Tuning an antibody against an ABM domain protein

The target is an ABM domain-containing protein from the Terrabacteria group, possibly one domain of it: MFVRLVRFGFGTGKHAAAQALAAELVPAIGEQKGCNHVSFFGNEDDGEYGLVVHWETKADADAAAAVIQPRLQAGLAGNVQAFPHIHLFEVIESRP

The starting binder is an antibody Fv with these heavy and light chains: VH: EVQLQQSGPELVKPGASVKISCKASGYTDTNFRINWMKQSPEKSLEWIGEIFPGRGRTTDNQKFKAKATLTVDKSSSTAYMQLKSLTSEDSAVYYCARGINEYWGQGTSVTVSS VL: DIVLTQSPASLAVSLGQRATISCRASESDSDSGVLWQQWYQQKPGQPPKVLIYAADKLESGVPARFSGSGSGTDFSLNIHPVEEDDIAMYFCQQHDGDTLTFGGGTKLEIK

Predicted complex (target, then binder):
């Protein structure tokens, strides 16, 4: 099992743009093969937002990245104050 | 309007240190990321690292980790880069840039001469 | 580490013609599988200026005669028609989710 962590800075005052991106991305990610959970999160006070996505396999995570990347880039365009940070981790331990 | 004002030119001896400032002006979000770049006459742009002012976190290019230290003073909206143990290879123009590099400082020339 | 190779290193183009600059990454292997690609223009004595972000999005205030394309490891900047104001250095840049890498640059001249 794997987790992809995405973090990006919209900056303060952009919560509505973050909500719109979440409304687009969360369903699209949830439909991908091997997606076990997706959360879009953020902190309005410092304008830092992100996604955490749980994947069954690394292959599922890799395949999904090819589908989601264009949508993520499009949604970030004009709204970010930093390049997004993106990392994939293997799950060591988890609980429902 | 966002502007990034860098400190002036530096002429220094080998082995010295310099501290370059990058002051943001205009009322913008204080939690923006700052990237630092080096441009030498015979080389392309090189990324030195990124600092997030909100928590002072950095992401560094390993090539520059021993050379450059990035800091921020959030109260004055000023980012700093300290270059240490300077050699002639460090002679370059150094830039700060904000966000996805849509706003750039004017550059700071560092000349290391003996 | 990713190496970005730009070609050509220099390019001379007649006014009104098309200029095409290529940028190739040595690898696209990142933990995220997401790459963020940009193009910059730099005139003498000035800092770089973003022309194209997210591979193909035109930055505000940049003329529509500039365009970007590509995916994976291969990206292109296209300028058509070339104008005298386009004499500059051009750089590609990639962010792999962690680090920034710049191409070696391409000098554009009018012949």
């Amino acid at each position: 099992m794997f987790v992809r962590l995405v973090r990006f800075g919209f900056g303060t005052g952009k919560h509505a743009a973050a909500q719109a991106l979440a409304a687009e991305l969360v369903p699209a990610i949830g439909e991908q093969k091997g997606c076990n959970h997706v959360s879009f999160f953020g902190n309005e006070d410092d304008g830092e937002y992100g996604l955490v996505v749980h994947w069954e396999t690394k292959a599922d995570a890799d395949a999904a990245a090819a589908v989601i990347q264009p949508r993520l880039q499009a949604g970030l365009a004009g709204n970010v104050q930093a390049f997004p940070h993106i990392h994939l981790f293997e799950v060591i331990e988890s609980r429902p | 309007e966002v502007q990034l004002q860098q400190s002036g030119p530096e002429l220094v001896k080998p082995g010295a240190s310099v501290k370059i400032s990058c002051k943001a002006s205009g009322y913008t979000d204080t939690n923006f990321r700052i990237n630092w770049m080096k441009q030498s006459p015979e080389k392309s742009l090189e990324w030195i690292g990124e600092i997030f002012p909100g928590r002072g976190r950095t992401t560094d290019n390993q090539k520059f980790k021993a050379k450059a230290t990035l800091t921020v003073d959030k109260s004055s909206s000023t980012a700093y880069m300290q270059l240490k143990s300077l050699t002639s290879e460090d002679s370059a123009v150094y830039y700060c840039a904000r966000g996805i590099n849509e706003y750039w400082g004017q550059g700071t020339s560092v000349t290391v001469s003996s | 580490d990713i190496v970005l190779t730009q070609s050509p290193a220099s390019l001379a183009v007649s006014l009104g013609q098309r200029a095409t600059i290529s940028c190739r990454a040595s690898e696209s292997d990142s933990d995220s599988g997401v790459l963020w690609q940009q193009w910059y223009q730099q005139k003498p004595g000035q800092p770089p200026k973003v022309l194209i972000y997210a591979a193909d999005k035109l930055e505000s205030g940049v003329p529509a005669r500039f365009s970007g394309s590509g995916s994976g490891t291969d990206f292109s900047l296209n300028i058509h028609p070339v104008e005298e104001d386009d004499i500059a250095m051009y750089f590609c840049q990639q962010h792999d989710g962690d680090t920034l890498t710049f191409g070696g640059g391409t000098k554009l001249e009018i012949k």

The site centres on a target strand and the loop leading into it, from Ala82 to His87. Both antibody chains gather around target Phe83. The heavy chain also reaches the target's acidic Asp46 and Glu48, while the first light-chain loop lies against the target helix bearing Gln69 and Gln73.

Every structure here is predicted, and every verdict on binding comes from a computed score rather than a measurement. Numbering is sequential along each chain, and the baseline is the best design so far.

Q: What comes of heavy E50D + heavy I100L + light S32Y?

A: The variant is about as likely to bind as the start, by the model. Heavy Leu100 adds target Val80 to its contacts, and light Tyr32 reaches target Arg4. The shorter heavy Asp50, however, loses the hydrogen bond that glutamate makes to target His85. Gains and losses may cancel, and the baseline stays.

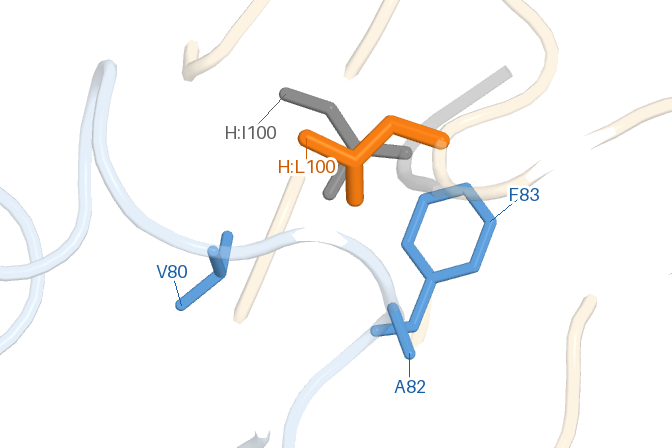
Heavy I100L beside target Val80, Ala82 and Phe83, with the old side chain gray, the new one orange and the target's residues blue. The close-ups each come from a single predicted structure, whose polar contacts are dashed; only those that persist from model to model count as bonds in the text.

Q: How does heavy N35L + light S32R fare?

A: It is level by the score and is not kept. Heavy Leu35 rests against target Phe83, which asparagine only grazes, while light Arg32 gives up most of serine's contact with target Ile86. One hydrophobic contact seems to be traded for another.

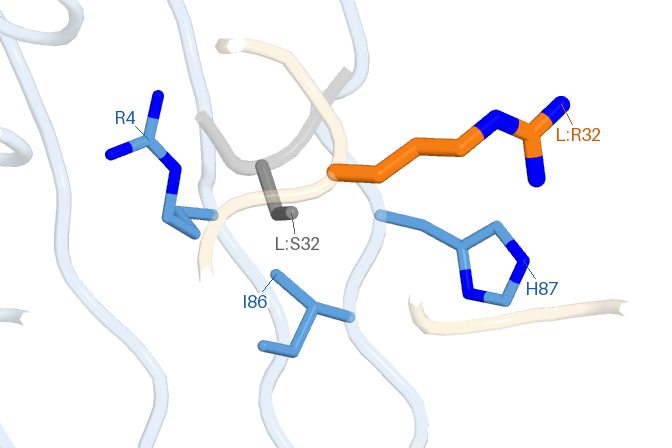
Light S32R near target Arg4, Ile86 and His87.

Q: What does heavy G54K do?

A: It is predicted to boost binding greatly. Glycine, in the second heavy-chain loop, has no lasting contact with the target. Lysine forms a salt bridge with target Asp46 and a hydrogen bond to the backbone of target Asp45. Nearby, heavy Phe32 and Arg33 pick up contacts with target Gln81. A long, positive side chain plausibly suits this spot because it can span the gap to the acidic patch. This variant becomes the baseline.

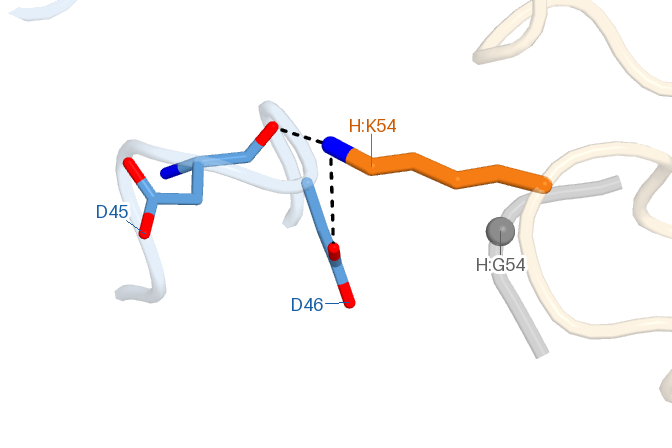
Heavy G54K with target Asp45 and Asp46.

Q: What about heavy E50D alone?

A: The variant is inferior by the score. Aspartate, one carbon shorter than glutamate, again loses the hydrogen bond to target His85, and heavy Thr59 also comes away from that histidine. Reach appears to matter as well as charge. In the first variant, the accompanying substitutions may have masked this cost.

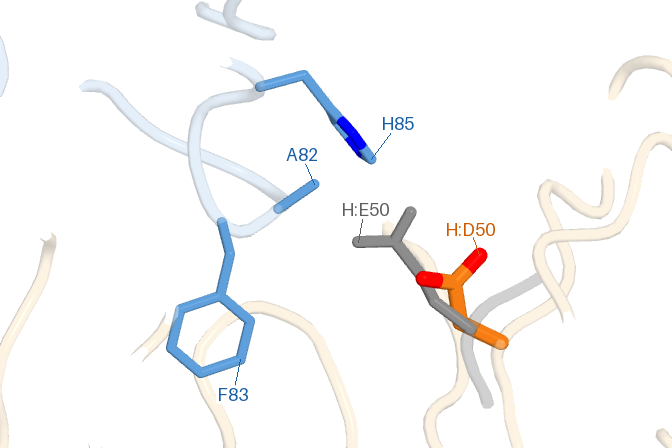
Heavy E50D near target Ala82, Phe83 and His85.

Q: What happens with heavy K54N + heavy N101S + light G97K?

A: Binding is far less likely, by the model. Heavy Asn54 hydrogen-bonds to target Asp46 but cannot form a salt bridge, and heavy Ser101 loses asparagine's contact with target Phe83. Light Lys97 touches target His87 but lacks glycine's backbone-to-backbone hydrogen bond with target Ile86. With several parts of the interface disturbed together, the blame cannot be divided.

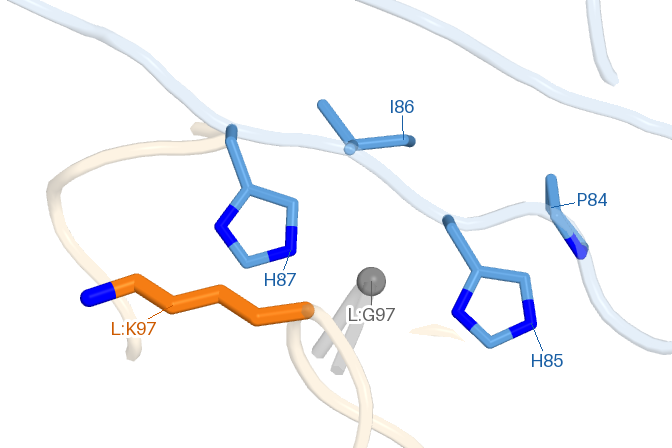
Light G97K alongside target Pro84 through His87.

Q: How does heavy N31A compare?

A: Predicted binding is essentially unchanged, so the baseline stands. Alanine gives up hydrogen bonds to target Thr12 and the backbone of target Asp46, and sits against target Gly11. Heavy Asp29 takes up a bond to target Thr12, which may compensate.

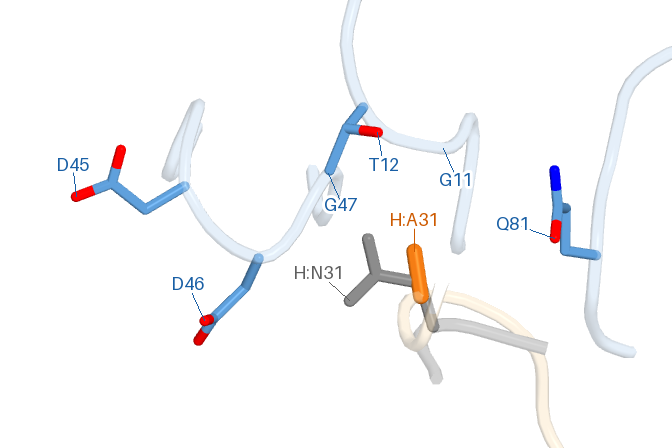
Heavy N31A among target Gly11, Thr12, Asp45, Asp46, Gly47 and Gln81.

Q: What is the effect of light L35I + light H95F?

A: The pair is superior by the score, and both are carried forward. Light Phe95 extends histidine's contact with target Phe83 to Pro84 and His85. Light Ile35 exchanges a backbone hydrogen bond to target Gln73 for packing against target Gln69, Pro84 and Ile86, while light Ala54 now bonds to that Gln73. Better nonpolar coverage of this stretch is a reasonable explanation, though neither substitution is tested alone.

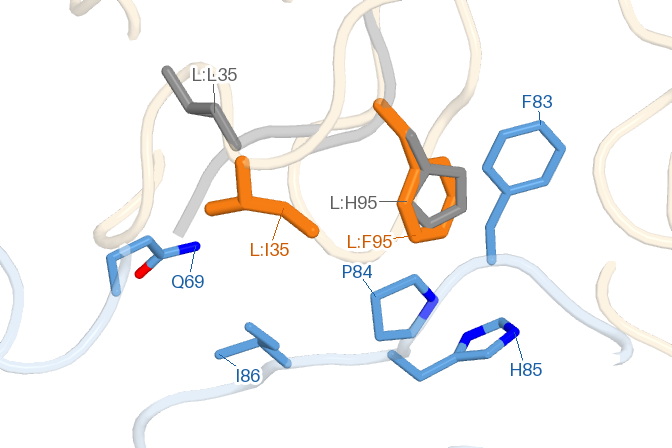
Light L35I + light H95F with target Gln69 and Phe83 through Ile86.

Q: Where does light I35L + light F95Y lead?

A: It is predicted to diminish binding sharply. Restoring light Leu35 replaces isoleucine's packing with backbone hydrogen bonds to target Gln69 and Gln73. Light Tyr95 bonds to the backbone of target Pro84 but loses contact with target His85. New hydrogen bonds apparently do not make up for lost packing here, perhaps because polar groups must shed water to form them.

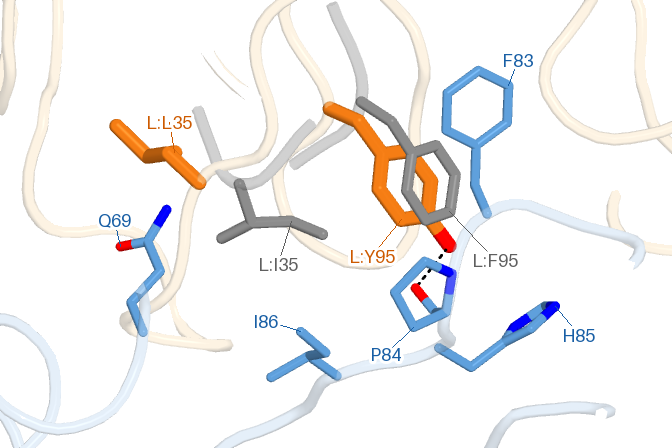
Light I35L + light F95Y with target Gln69 and Phe83 through Ile86.

Q: What about heavy E50V + light L100Y?

A: This variant is far inferior by the score. The model finds no reliable arrangement of the complex, so there are no new contacts to interpret. Valine cannot make the hydrogen bond from heavy Glu50 to target His85, and tyrosine might crowd target Phe83 where light Leu100 fits, but either explanation is conjecture.

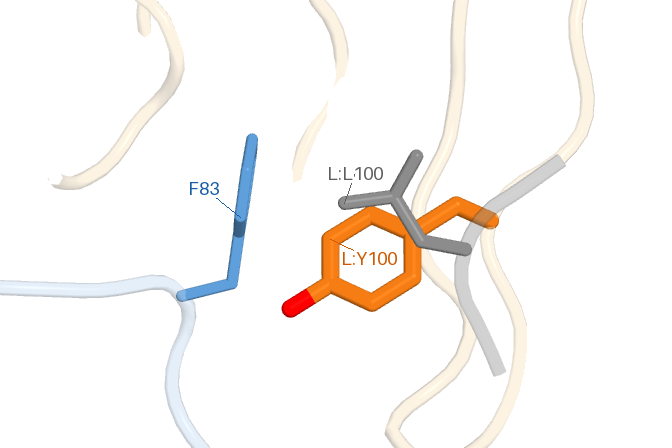
Light L100Y and target Phe83.

Q: How does heavy I100Y fare?

A: The model makes it less likely to bind. In the third heavy-chain loop, isoleucine touches target Val80, Ala82 and Phe83, whereas tyrosine misses Ala82. Across the interface, light Ile35 loses its packing, although light Asp31 and Ser32 gain contacts. The bulkier ring may shift how the whole antibody sits.

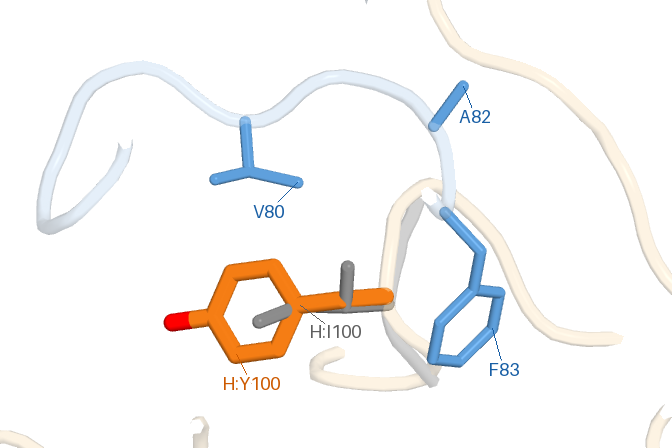
Heavy I100Y beside target Val80, Ala82 and Phe83.

Q: What does light D31N do?

A: It ties with the baseline by the score and is set aside. Removing the charge costs a salt bridge with target Lys58, and contact with target Leu88 also goes, while a backbone hydrogen bond to target Arg4 appears. That salt bridge seems to be replaceable.

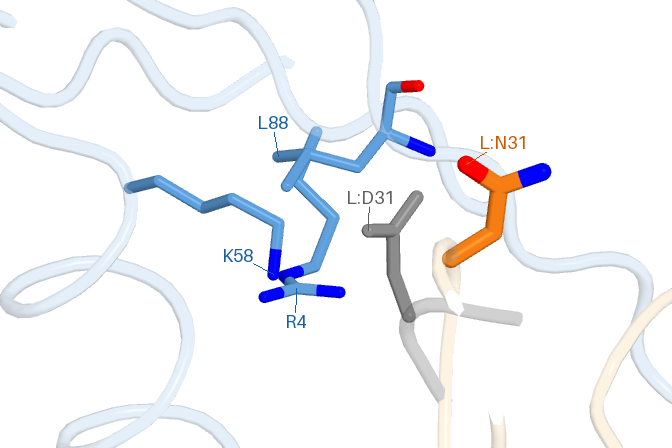
Light D31N near target Arg4, Lys58 and Leu88.

Q: What comes of heavy F32Y + light D29L + light G33P?

A: Together they are predicted to boost binding, and all three enter the baseline. Light Pro33 settles against target Arg4 and Ile86, where glycine has no stable contact. Light Leu29 only brushes target Gln69, and heavy Tyr32 meets target Gln81 as phenylalanine does. Light Ile35 cedes its contacts with target Pro84 and Ile86. Proline makes the clearest new contacts and may stiffen its loop, but its share of the gain is not isolated.

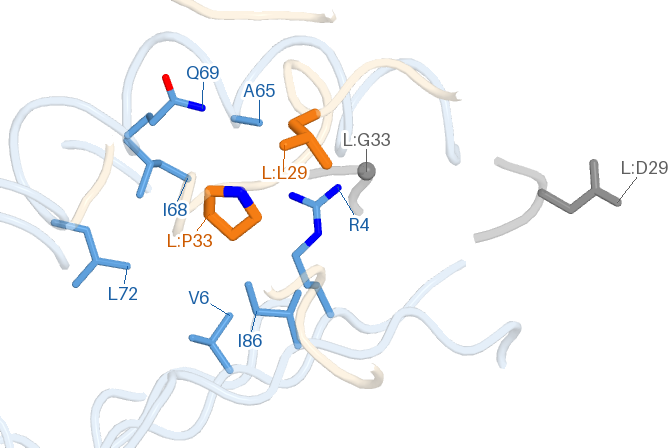
Light G33P + light D29L near target Arg4, Gln69 and Ile86, with the old binder laid onto the new pose.

Q: How does heavy I100P + light Y53V compare?

A: It is inferior by the score. Heavy Pro100 keeps isoleucine's partners and adds target Gln81, but light Val53, in the framework, loses tyrosine's hydrogen bond to the backbone of target Gly78. That loss, or proline's constraint on the heavy-chain loop, could outweigh the added packing.

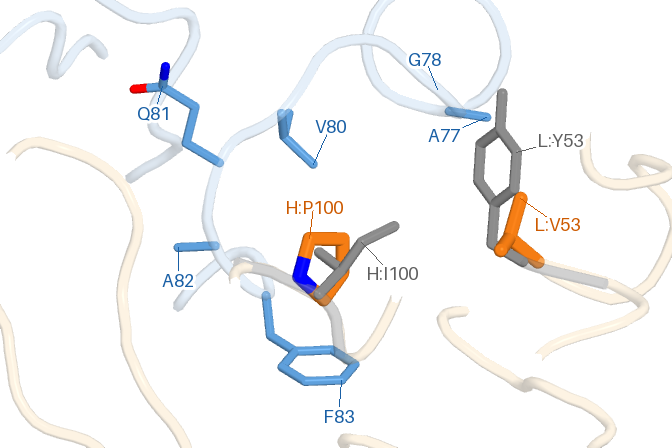
Heavy I100P + light Y53V with target Ala77, Gly78 and Val80 through Phe83.

Q: What happens with heavy Y32F + light G97N?

A: By the model, binding becomes much less likely. Heavy Phe32 still touches target Gln81. Light Asn97 reaches target His87 and bonds to the backbone of target Ile86, but glycine's backbone-to-backbone pairing is gone. Heavy Asn31 also loses bonds to the acidic patch. Both variants replacing light Gly97 fall steeply, suggesting that a side chain disrupts the close approach to the strand, though each carries other substitutions.

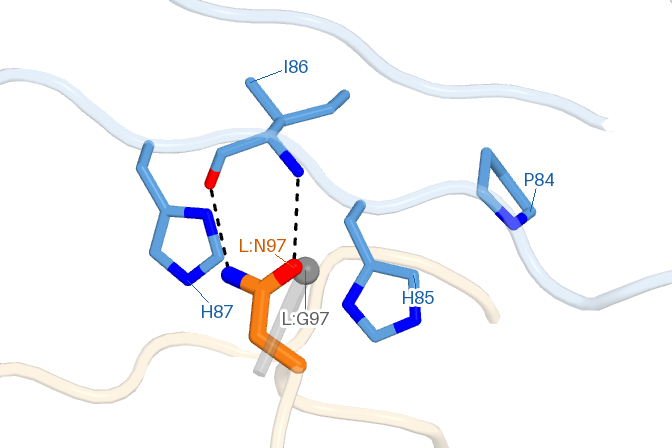
Light G97N alongside target Pro84 through His87.

Q: What is the effect of heavy F52P?

A: It is predicted to diminish binding. Phenylalanine lies against target Asp46, and proline makes no persistent contact. Heavy Asn31 also loses hydrogen bonds to target Thr12 and Asp45, so the ring may help position neighbouring residues at the acidic patch.

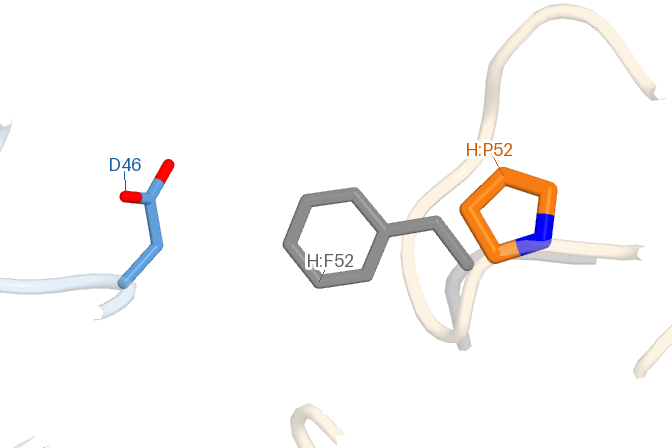
Heavy F52P and target Asp46.

Q: And heavy F52T + light D31E?

A: This too is inferior by the score. Threonine, like proline, loses target Asp46 and loosens heavy Asn31, which points to the missing ring as a shared cause. Light Glu31 remains near the like-charged target Asp62 and drops a backbone hydrogen bond to target Arg4, possibly adding to the cost.

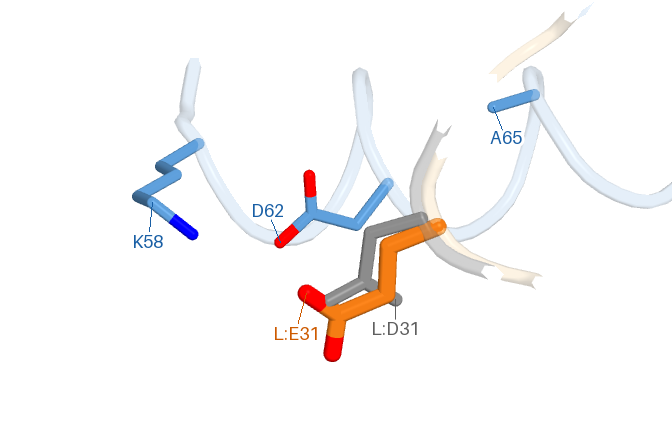
Light D31E near target Lys58, Asp62 and Ala65.

Q: Where does heavy I100M + light F95H lead?

A: The variant is less likely to bind, by the model. Heavy Met100 touches the same target residues as isoleucine. Light His95 keeps target Phe83 but trades packing against target Pro84 and His85 for a hydrogen bond to the Pro84 backbone. This echoes light Tyr95 and suggests a preference for a nonpolar ring, although methionine could also contribute.

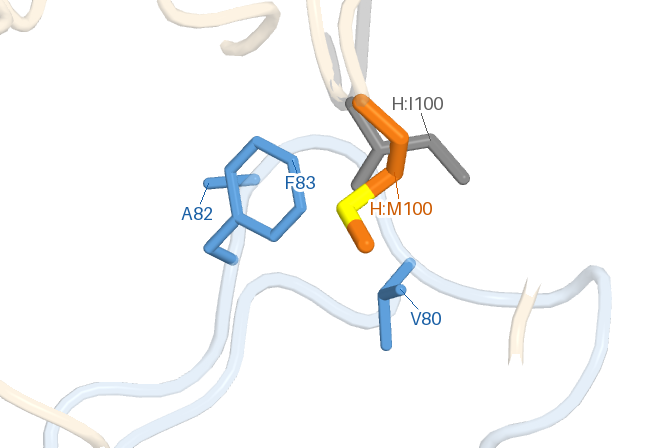
Heavy I100M beside target Val80, Ala82 and Phe83.

The best design carries heavy F32Y + G54K and light D29L + G33P + L35I + H95F. It is far superior to the start by the score, and its interface is confidently predicted.

Its sequences are: VH: EVQLQQSGPELVKPGASVKISCKASGYTDTNYRINWMKQSPEKSLEWIGEIFPKRGRTTDNQKFKAKATLTVDKSSSTAYMQLKSLTSEDSAVYYCARGINEYWGQGTSVTVSS VL: DIVLTQSPASLAVSLGQRATISCRASESLSDSPVIWQQWYQQKPGQPPKVLIYAADKLESGVPARFSGSGSGTDFSLNIHPVEEDDIAMYFCQQFDGDTLTFGGGTKLEIK

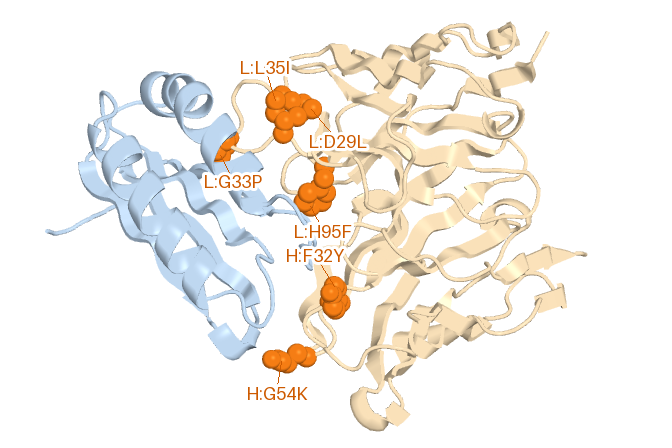
The final complex, with the target pale blue, the binder pale orange and side chains that differ from the start as orange spheres.

So what does this target want? At its Asp45 and Asp46, the predictions favor a long, positive side chain: heavy Lys54 gives the only large gain traceable to one substitution. They also favor the ring of heavy Phe52 beside it, and heavy Glu50, which is long enough to reach target His85.

From target Val80 to Ile86, the predictions favor snug nonpolar packing, supplied by heavy Ile100, light Phe95 and light Pro33, with light Ile35 against the adjacent helix. They also favor light Gly97, whose backbone pairs with target Ile86. The evidence for these light-chain positions comes from combined substitutions and is less certain.

The choices to avoid, going by the predictions, are shortening heavy Glu50, removing the ring of heavy Phe52 and putting tyrosine at heavy 100, and probably also a polar ring at light 95 or a side chain at light 97. An added hydrogen bond seems a poor bargain here when it displaces packing along the central strand.